Shaping a minibinder for a Marinitoga phosphoesterase

The target is a phosphoesterase from Marinitoga, or possibly one domain of it. Its site is a mostly helical surface where aromatic side chains lie among acidic ones.

Target sequence: MKKILLISDIHIPTRSTYLQLEKIDYSKYDYIIASGDFIEEEVIFYFKAQSPEFIGVYGNADYYDVKYSLPEKRIINIEGKKIGIIHGHQAGWGDPERLIKRFSNIDIMIYGHTHRPDDRIINNIRCINPGAFCENSYAILEIGSDEVSLKFQKI

The starting design is a 93-residue minibinder: RLPARDLSDDDLFREFIEAYARNDRRAKRELFEELERRANPEFMREAVSYFIRARPEYPDGRAFRKPAMIIIALARRNGVRDEARALLAEIRR

Predicted starting complex, target first:
Amino acid sequence: MKKILLISDIHIPTRSTYLQLEKIDYSKYDYIIASGDFIEEEVIFYFKAQSPEFIGVYGNADYYDVKYSLPEKRIINIEGKKIGIIHGHQAGWGDPERLIKRFSNIDIMIYGHTHRPDDRIINNIRCINPGAFCENSYAILEIGSDEVSLKFQKI
Amino acid sequence: RLPARDLSDDDLFREFIEAYARNDRRAKRELFEELERRANPEFMREAVSYFIRARPEYPDGRAFRKPAMIIIALARRNGVRDEARALLAEIRR
Repeated sequence: MKKILLISDIHIPTRSTYLQLEKIDYSKYDYIIASGDFIEEEVIFYFKAQSPEFIGVYGNADYYDVKYSLPEKRIINIEGKKIGIIHGHQAGWGDPERLIKRFSNIDIMIYGHTHRPDDRIINNIRCINPGAFCENSYAILEIGSDEVSLKFQKI
Repeated sequence: RLPARDLSDDDLFREFIEAYARNDRRAKRELFEELERRANPEFMREAVSYFIRARPEYPDGRAFRKPAMIIIALARRNGVRDEARALLAEIRR
């Protein structure tokens, strides 16, 4: 069983603060998956300094140094599940039906951009948006050998 | 300026804060990576102690707060929890 913090649309310093990020107990997680719009690169340093492994992609609003430091999309494997990570600006308003076409052979897609929590299955792919951290939303994804569960959280 | 790897521990802590005061993006990244490389419980206790003592020298709370929050996170990751709480209390004041 792996426990994953899903976080997106953080918007520091413009819409949220590091003290708000401090409300999360990072020690509970094996991974941090951040699906974009950090805004400043220091948020990446903050996440990299935490105990979980940090995995991030950039978003449309990110400063250049973030876009330089992180990829546009990623595919990773956790507990045998192939996870695609993408912010969502690549498909205009962040339509997951269009976003899944940016990947091949994934089981789960983690996205952001829309600021709306979402958990849907499209073409056998579970599409998850944790919502916007700057709007008090994040999510917890748990992956076991035969089980994938999601829980939305508020700060 | 010396490369981050060649800095003494105290100079590394000072330069990490100074990179934020100057808004020097490349220095911030280089210095963060070196802090991570050196990190262990004793090193992180020294880092937290340095930051607490240095607080009055950096009245720009925003420039000091960011590197301090990163030090707090690294300290906790390395089991240095009481000292991390003390530094967090300092920057909340």

The site includes the target's Tyr18, Phe45, Tyr46 and Ala49, along with its acidic Glu22, Glu40, Glu41, Glu42 and Asp65. Each step makes substitutions in the reference, the best binder design so far, and is judged against it. All structures and binding effects here are computed, not measured in a laboratory.

Step 1. Problem: What do R29Y, K66S and A73L do together? Binder Arg29 forms a salt bridge with target Glu41 and rests on Phe45. Binder Lys66 meets target Tyr18 and Glu40, while binder Ala73 sits against target Ala49. Solution: Predicted binding is much weaker, and no reliable pose emerges. Removing positive charges beside an acidic surface may contribute, but the three effects cannot be separated.

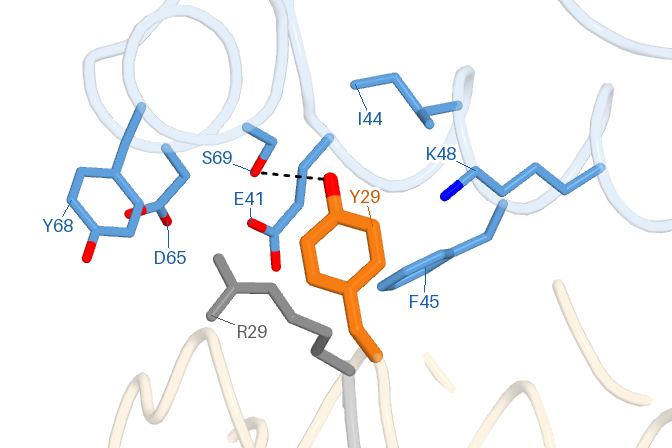
R29Y near target Glu41 and Phe45, with the old side chain gray, the new one orange and target residues blue. Only one of the repeated predictions is pictured each time, with dashes for its possible hydrogen bonds; the text counts only contacts that most of the models share.

Step 2. Problem: How does the binder take E42S, K66Y and I70F? Its own Glu42 has no steady target contact, its Lys66 pairs with target Glu40, and its Ile70 lies on target Phe45. Solution: The set is predicted to weaken binding sharply. Tyr66 keeps contact with target Tyr18 but loses the salt bridge, and Phe70 reaches target Tyr18, Glu42 and Tyr46. Binder Phe32 and Met69 lose contacts, so the added bulk may disturb the fit.

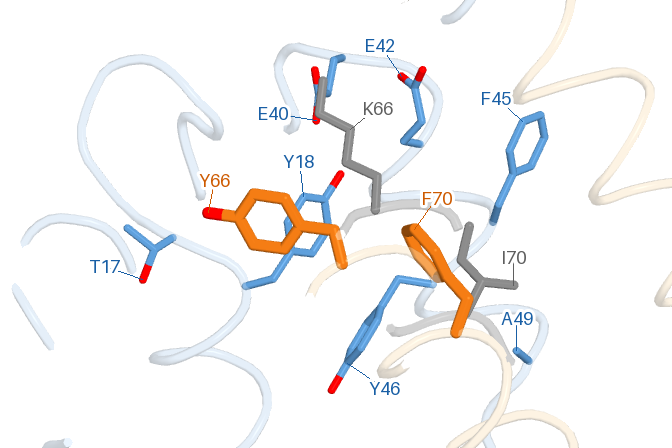
I70F and K66Y with target Tyr18, Glu40, Phe45 and Tyr46.

Step 3. Problem: What follows from R29Y, F32Y and I70V? All three original residues lie against target Phe45, with Arg29 also reaching target Glu41 and Phe32 reaching target Lys48. Solution: Predicted binding is far weaker. Tyr29 stays on the target's ring without the salt bridge, Tyr32 hydrogen-bonds to the backbone of target Ala49, and Val70 only grazes the surface. The new bond apparently cannot offset the lost charge pairing and looser packing.

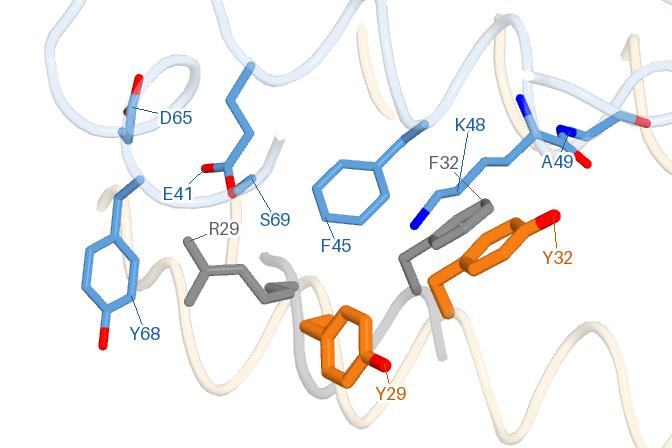
R29Y and F32Y around target Glu41, Phe45 and Ala49.

Step 4. Problem: What does M69Q do alone? Binder Met69 nestles among target Tyr18, Glu22 and Tyr46. Solution: It is predicted to weaken binding greatly. Gln69 retains only the contact with target Tyr18. Glutamine is about as long as methionine, but its polar amide probably suits this aromatic patch less well than a flexible, nonpolar chain.

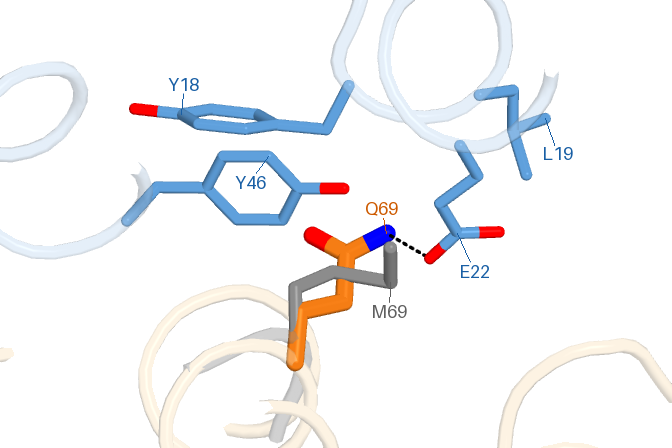
M69Q among target Tyr18, Leu19, Glu22 and Tyr46.

Step 5. Problem: Do R65Q, V80A and R85E matter? None of these binder positions touches the target steadily. Solution: Predicted binding is about the same, and the reference stays. Gln65 brushes target Leu19 while the other two remain out of contact, which likely explains the tolerance.

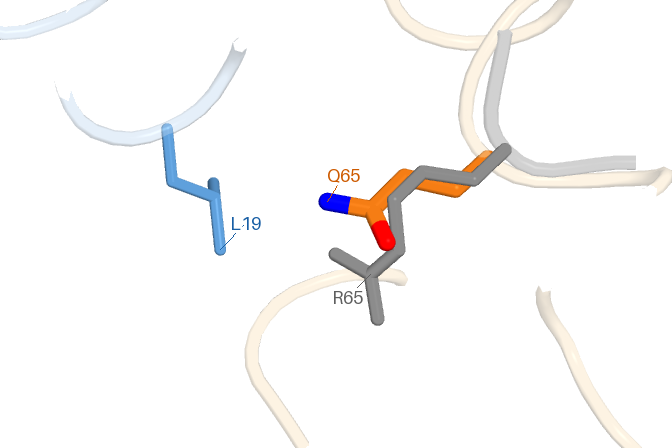
R65Q beside target Leu19.

Step 6. Problem: How do R29N, M69R and L74A fare? Binder Arg29 pairs with target Glu41, binder Met69 sits by target Tyr18 and Tyr46, and binder Leu74 covers target Ala49. Solution: Predicted binding is much weaker, with no dependable placement of the binder. Losing a salt-bridging charge, putting a charge in the aromatic patch and trimming a nonpolar contact are all plausible causes.

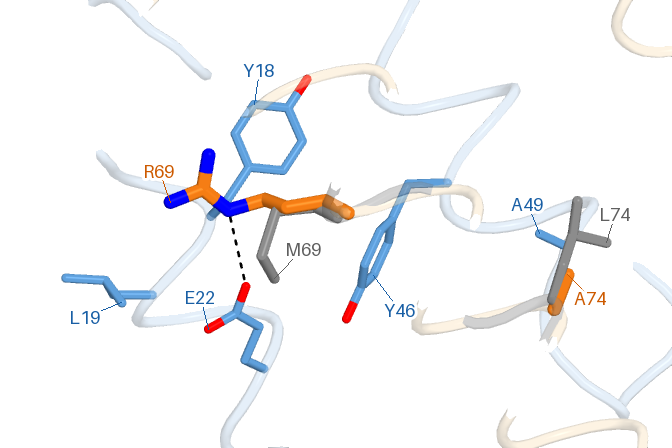
M69R and L74A near target Tyr18, Tyr46 and Ala49.

Step 7. Problem: What is the effect of F32M? Binder Phe32 lies against target Phe45 and Lys48. Solution: This single substitution is predicted to weaken binding severely. Met32 still meets target Phe45 but no longer Lys48. A broad, flat ring probably covers both in a way that a slender chain cannot.

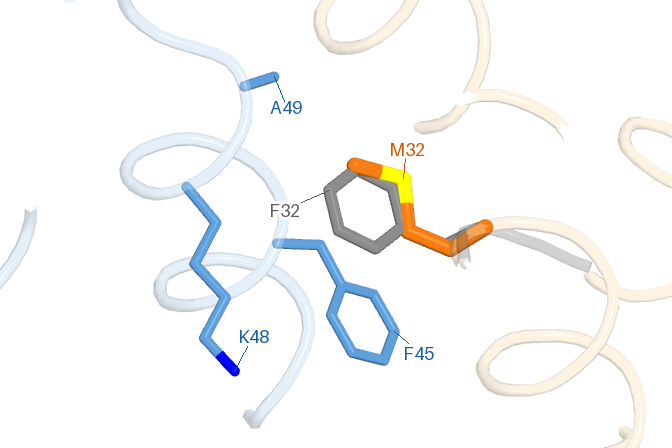
F32M next to target Phe45 and Lys48.

Step 8. Problem: What happens when R29F, F32M and A73K are combined? Binder Arg29 and Phe32 share target Phe45, and binder Ala73 faces target Ala49. Solution: Predicted binding is far weaker, and the pose is uncertain. F32M is already costly alone, so this says little about the other two substitutions.

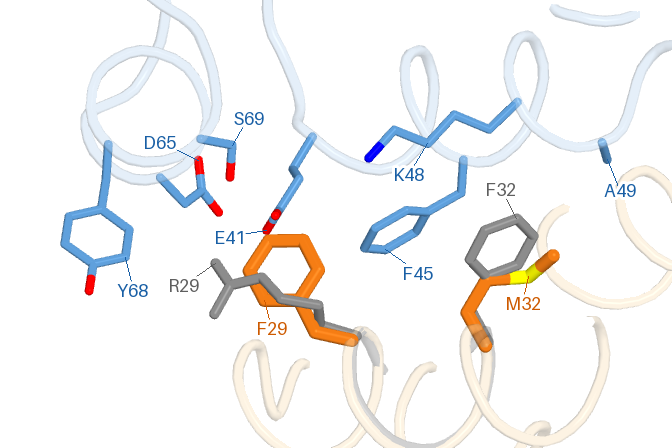
R29F and F32M, overlaid on the reference pose, with target Glu41, Phe45 and Lys48.

Step 9. Problem: Does E42D change anything? The binder's Glu42, in its third helix, makes no lasting contact with the target. Solution: Predicted binding is essentially unchanged, so the reference is kept. Asp42 also stays clear of the target, and shortening a remote side chain while keeping its charge probably disturbs little.

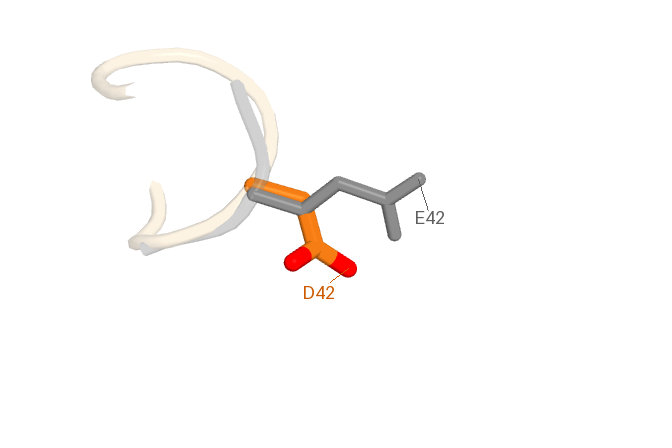
E42D, with no target residue close enough to draw.

Step 10. Problem: Where do R65K, I70L and R77A lead? Binder Arg65 has no steady partner, and binder Ile70 rests on target Phe45. Binder Arg77 hydrogen-bonds to the backbone of target Lys48 and lies along Gln50 and Ser51. Solution: Predicted binding is much weaker. Leu70 adds target Tyr46, but Ala77 keeps only target Gln50, and binder Lys28, Phe32 and Lys66 each lose packing. The missing backbone bond is a plausible cause, though it is not tested alone.

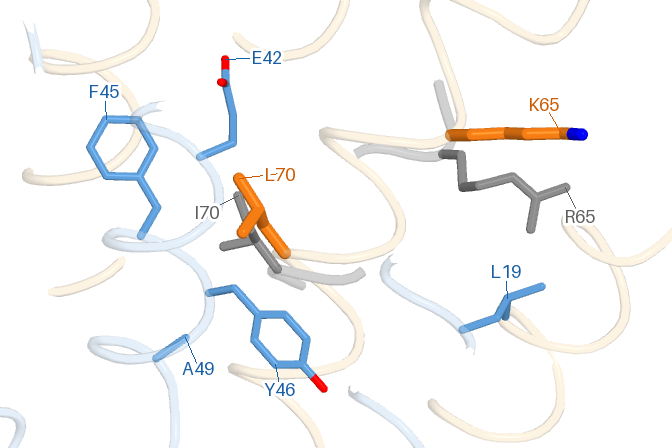
I70L and R65K with target Leu19, Phe45 and Tyr46.

Step 11. Problem: What comes of K66N, R76N and R77E? Binder Lys66 and Arg76 form salt bridges with target Glu40 and Glu22, respectively, and binder Arg77 bonds to the target's backbone. Solution: They are predicted to weaken binding heavily, leaving no trustworthy pose. Removing three positive charges and adding a negative one probably makes a poor match for this acidic site.

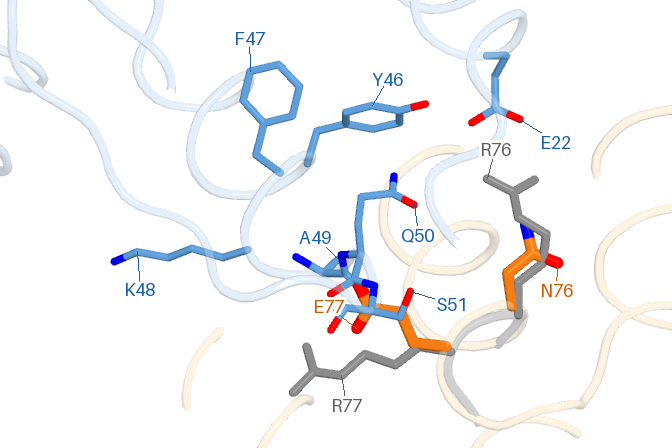
R77E and R76N, overlaid on the reference pose, near target Glu22, Lys48 and Gln50.

Step 12. Problem: How do K28V, R62K and M69Q play out? Binder Lys28 pairs with target Glu42, binder Arg62 skims target Pro13, and binder Met69 sits by target Tyr18, Glu22 and Tyr46. Solution: Predicted binding is far weaker. Val28 trades the salt bridge for contact with target Phe45, Lys62 has no steady partner, and Gln69 hardly reaches the target. M69Q could account for the loss by itself, as step 4 suggests.

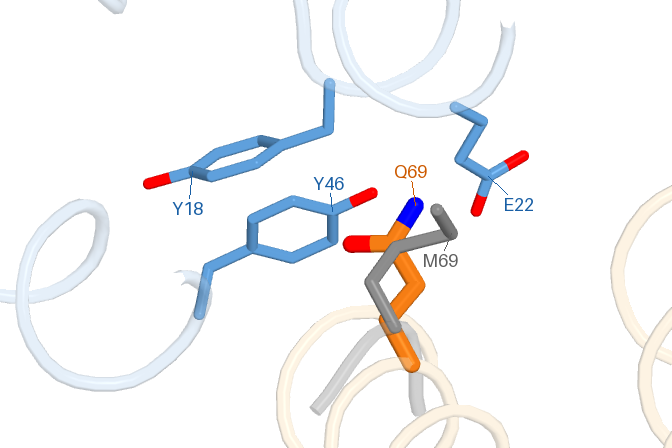
M69Q beside target Tyr18, Glu22 and Tyr46.

Step 13. Problem: What does A73F bring? The small binder Ala73 sits against target Ala49. Solution: Predicted binding is much weaker. Phe73 lies on target Tyr18 and Tyr46 instead, while binder Lys28 loses its salt bridge and binder Arg29 moves from target Phe45 toward Tyr68 and Ser69. The ring seems too large for this spot, shifting the binder.

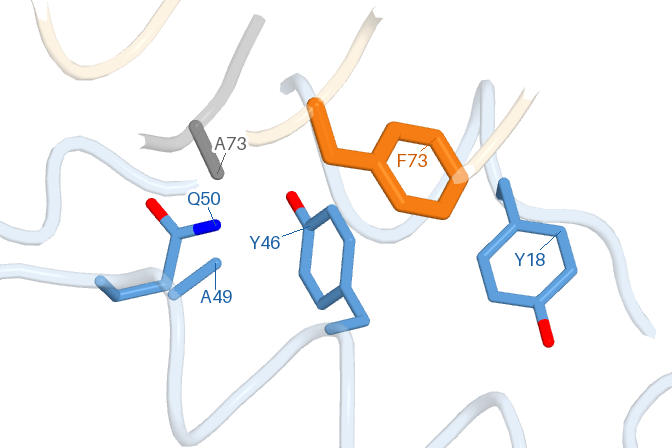
A73F with target Tyr18, Tyr46 and Ala49.

Step 14. Problem: What results from F32M, A73Q and R77Q? Binder Phe32, Ala73 and Arg77 together line the target's stretch from Phe45 to Ser51. Solution: The trio is predicted to weaken binding greatly, and no convincing pose appears. Crowding at position 73 and a shorter reach at 77 may add to the predicted cost of F32M.

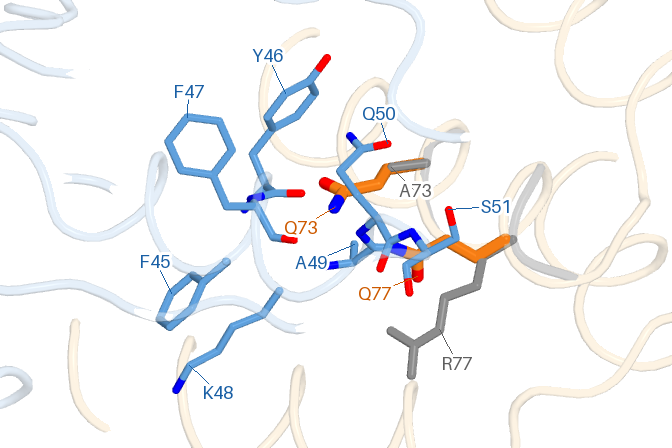
A73Q and R77Q, overlaid on the reference pose, by target Lys48, Ala49 and Gln50.

Step 15. Problem: What does Y20F do? Tyr20, in the binder's first helix, leans on target Glu42. Solution: Predicted binding is stronger, and this variant becomes the reference. Phe20 keeps the same contact without the hydroxyl, and binder Ile70 gains contact with target Tyr46. Slightly closer seating may help, but that contact also appears in weaker variants, so the cause is unclear.

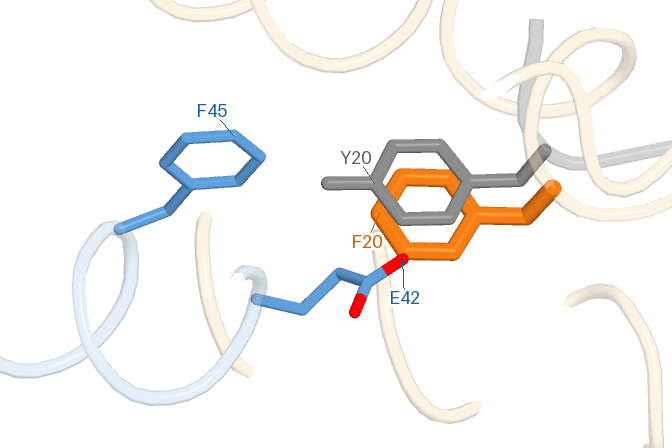
Y20F near target Glu42 and Phe45.

Step 16. Problem: How do F20E, I72M and R92K compare with the new reference? Binder Phe20 leans on target Glu42, while binder Ile72 and Arg92 only graze target Glu22 and Leu19, respectively. Solution: The set is predicted to strengthen binding, and all three are carried forward. Met72 and Lys92 now settle against those partners. Binder Arg76 gains a hydrogen bond to target Gln50, although binder Met69 loses target Tyr46. Glu20 puts a negative charge near target Glu42, normally unfavorable, so gains elsewhere may outweigh it. No substitution can be credited individually.

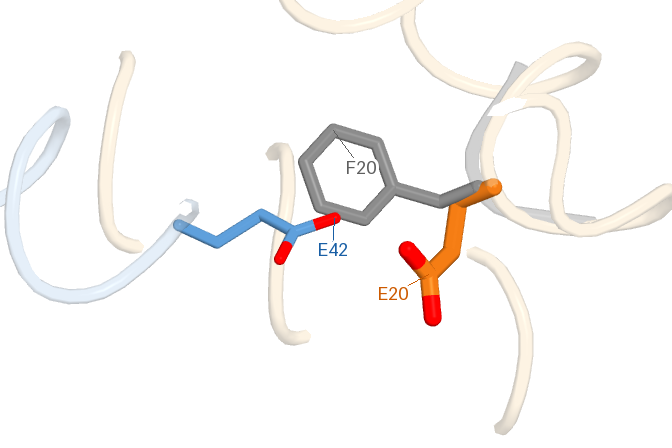
F20E beside target Glu42.

Step 17. Problem: What do R29I, F32L and R77T do? Binder Arg29 now pairs with target Glu41 and Asp65, binder Phe32 covers target Phe45 and Lys48, and binder Arg77 bonds to that lysine's backbone. Solution: Predicted binding is far weaker, without a reliable pose. The replacements plausibly lack the charge, ring surface and reach these contacts require.

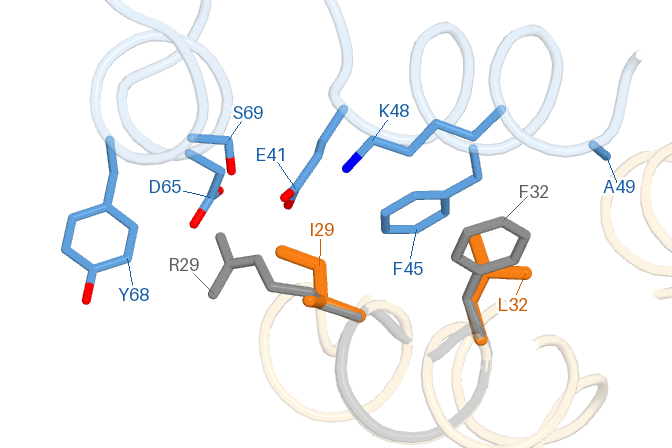
R29I and F32L, overlaid on the reference pose, with target Glu41, Phe45 and Asp65.

Step 18. Problem: What is the result of R25L, R29E and K92F? Binder Arg25 rests on target Tyr63 and shares target Asp65 with binder Arg29, while binder Lys92 lies on target Leu19. Solution: Predicted binding is much weaker, and the binder's placement is unresolved. Both arginines are gone, and Glu29 would probably be repelled by the target's acids.

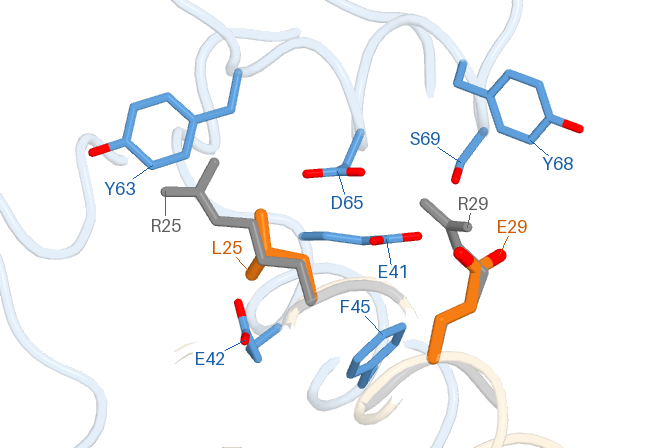
R29E and R25L, overlaid on the reference pose, near target Glu41, Tyr63 and Asp65.

The best design overall comes from step 16 and differs from the start by Y20E, I72M and R92K. Its predicted binding is far stronger than the starting design's, and its interface is modelled with confidence.

Final sequence: RLPARDLSDDDLFREFIEAEARNDRRAKRELFEELERRANPEFMREAVSYFIRARPEYPDGRAFRKPAMIIMALARRNGVRDEARALLAEIKR

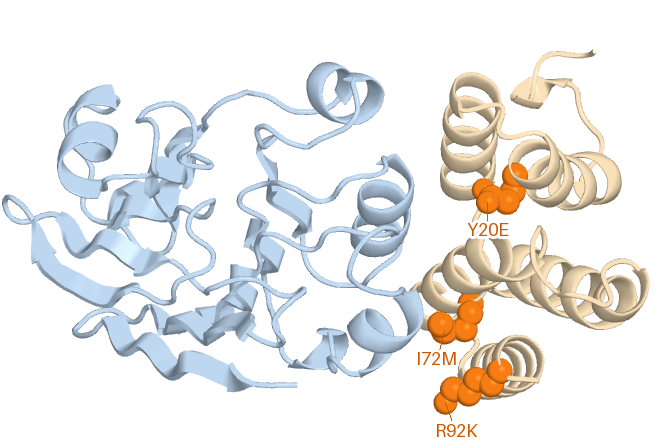
The final complex, with the target pale blue, the binder pale orange and side chains that differ from the start as orange spheres.

So what does this target want? The predictions favor a nonpolar center ringed by positive charge. Single substitutions give the clearest evidence: the binder does best with an aromatic Phe32 against target Phe45 and Lys48, a nonpolar Met69 by target Tyr18, and a small Ala73 against target Ala49. Binder Ile70 and Leu74 complete this center.

Around it, the predictions favor long basic side chains: binder Arg25 and Arg29 for target Asp65 and Glu41, Lys28 for target Glu42, Lys66 for target Glu40, Arg76 for target Glu22, and Arg77 for the target's backbone at Lys48. These are only changed in combinations, so their individual importance is less certain. Binder Met72 and Lys92 extend the packing as part of a favorable set, while position 20 accepts quite different side chains. The predictions argue against stripping the positive rim, giving up the ring at 32, making 69 polar or adding bulk at 73.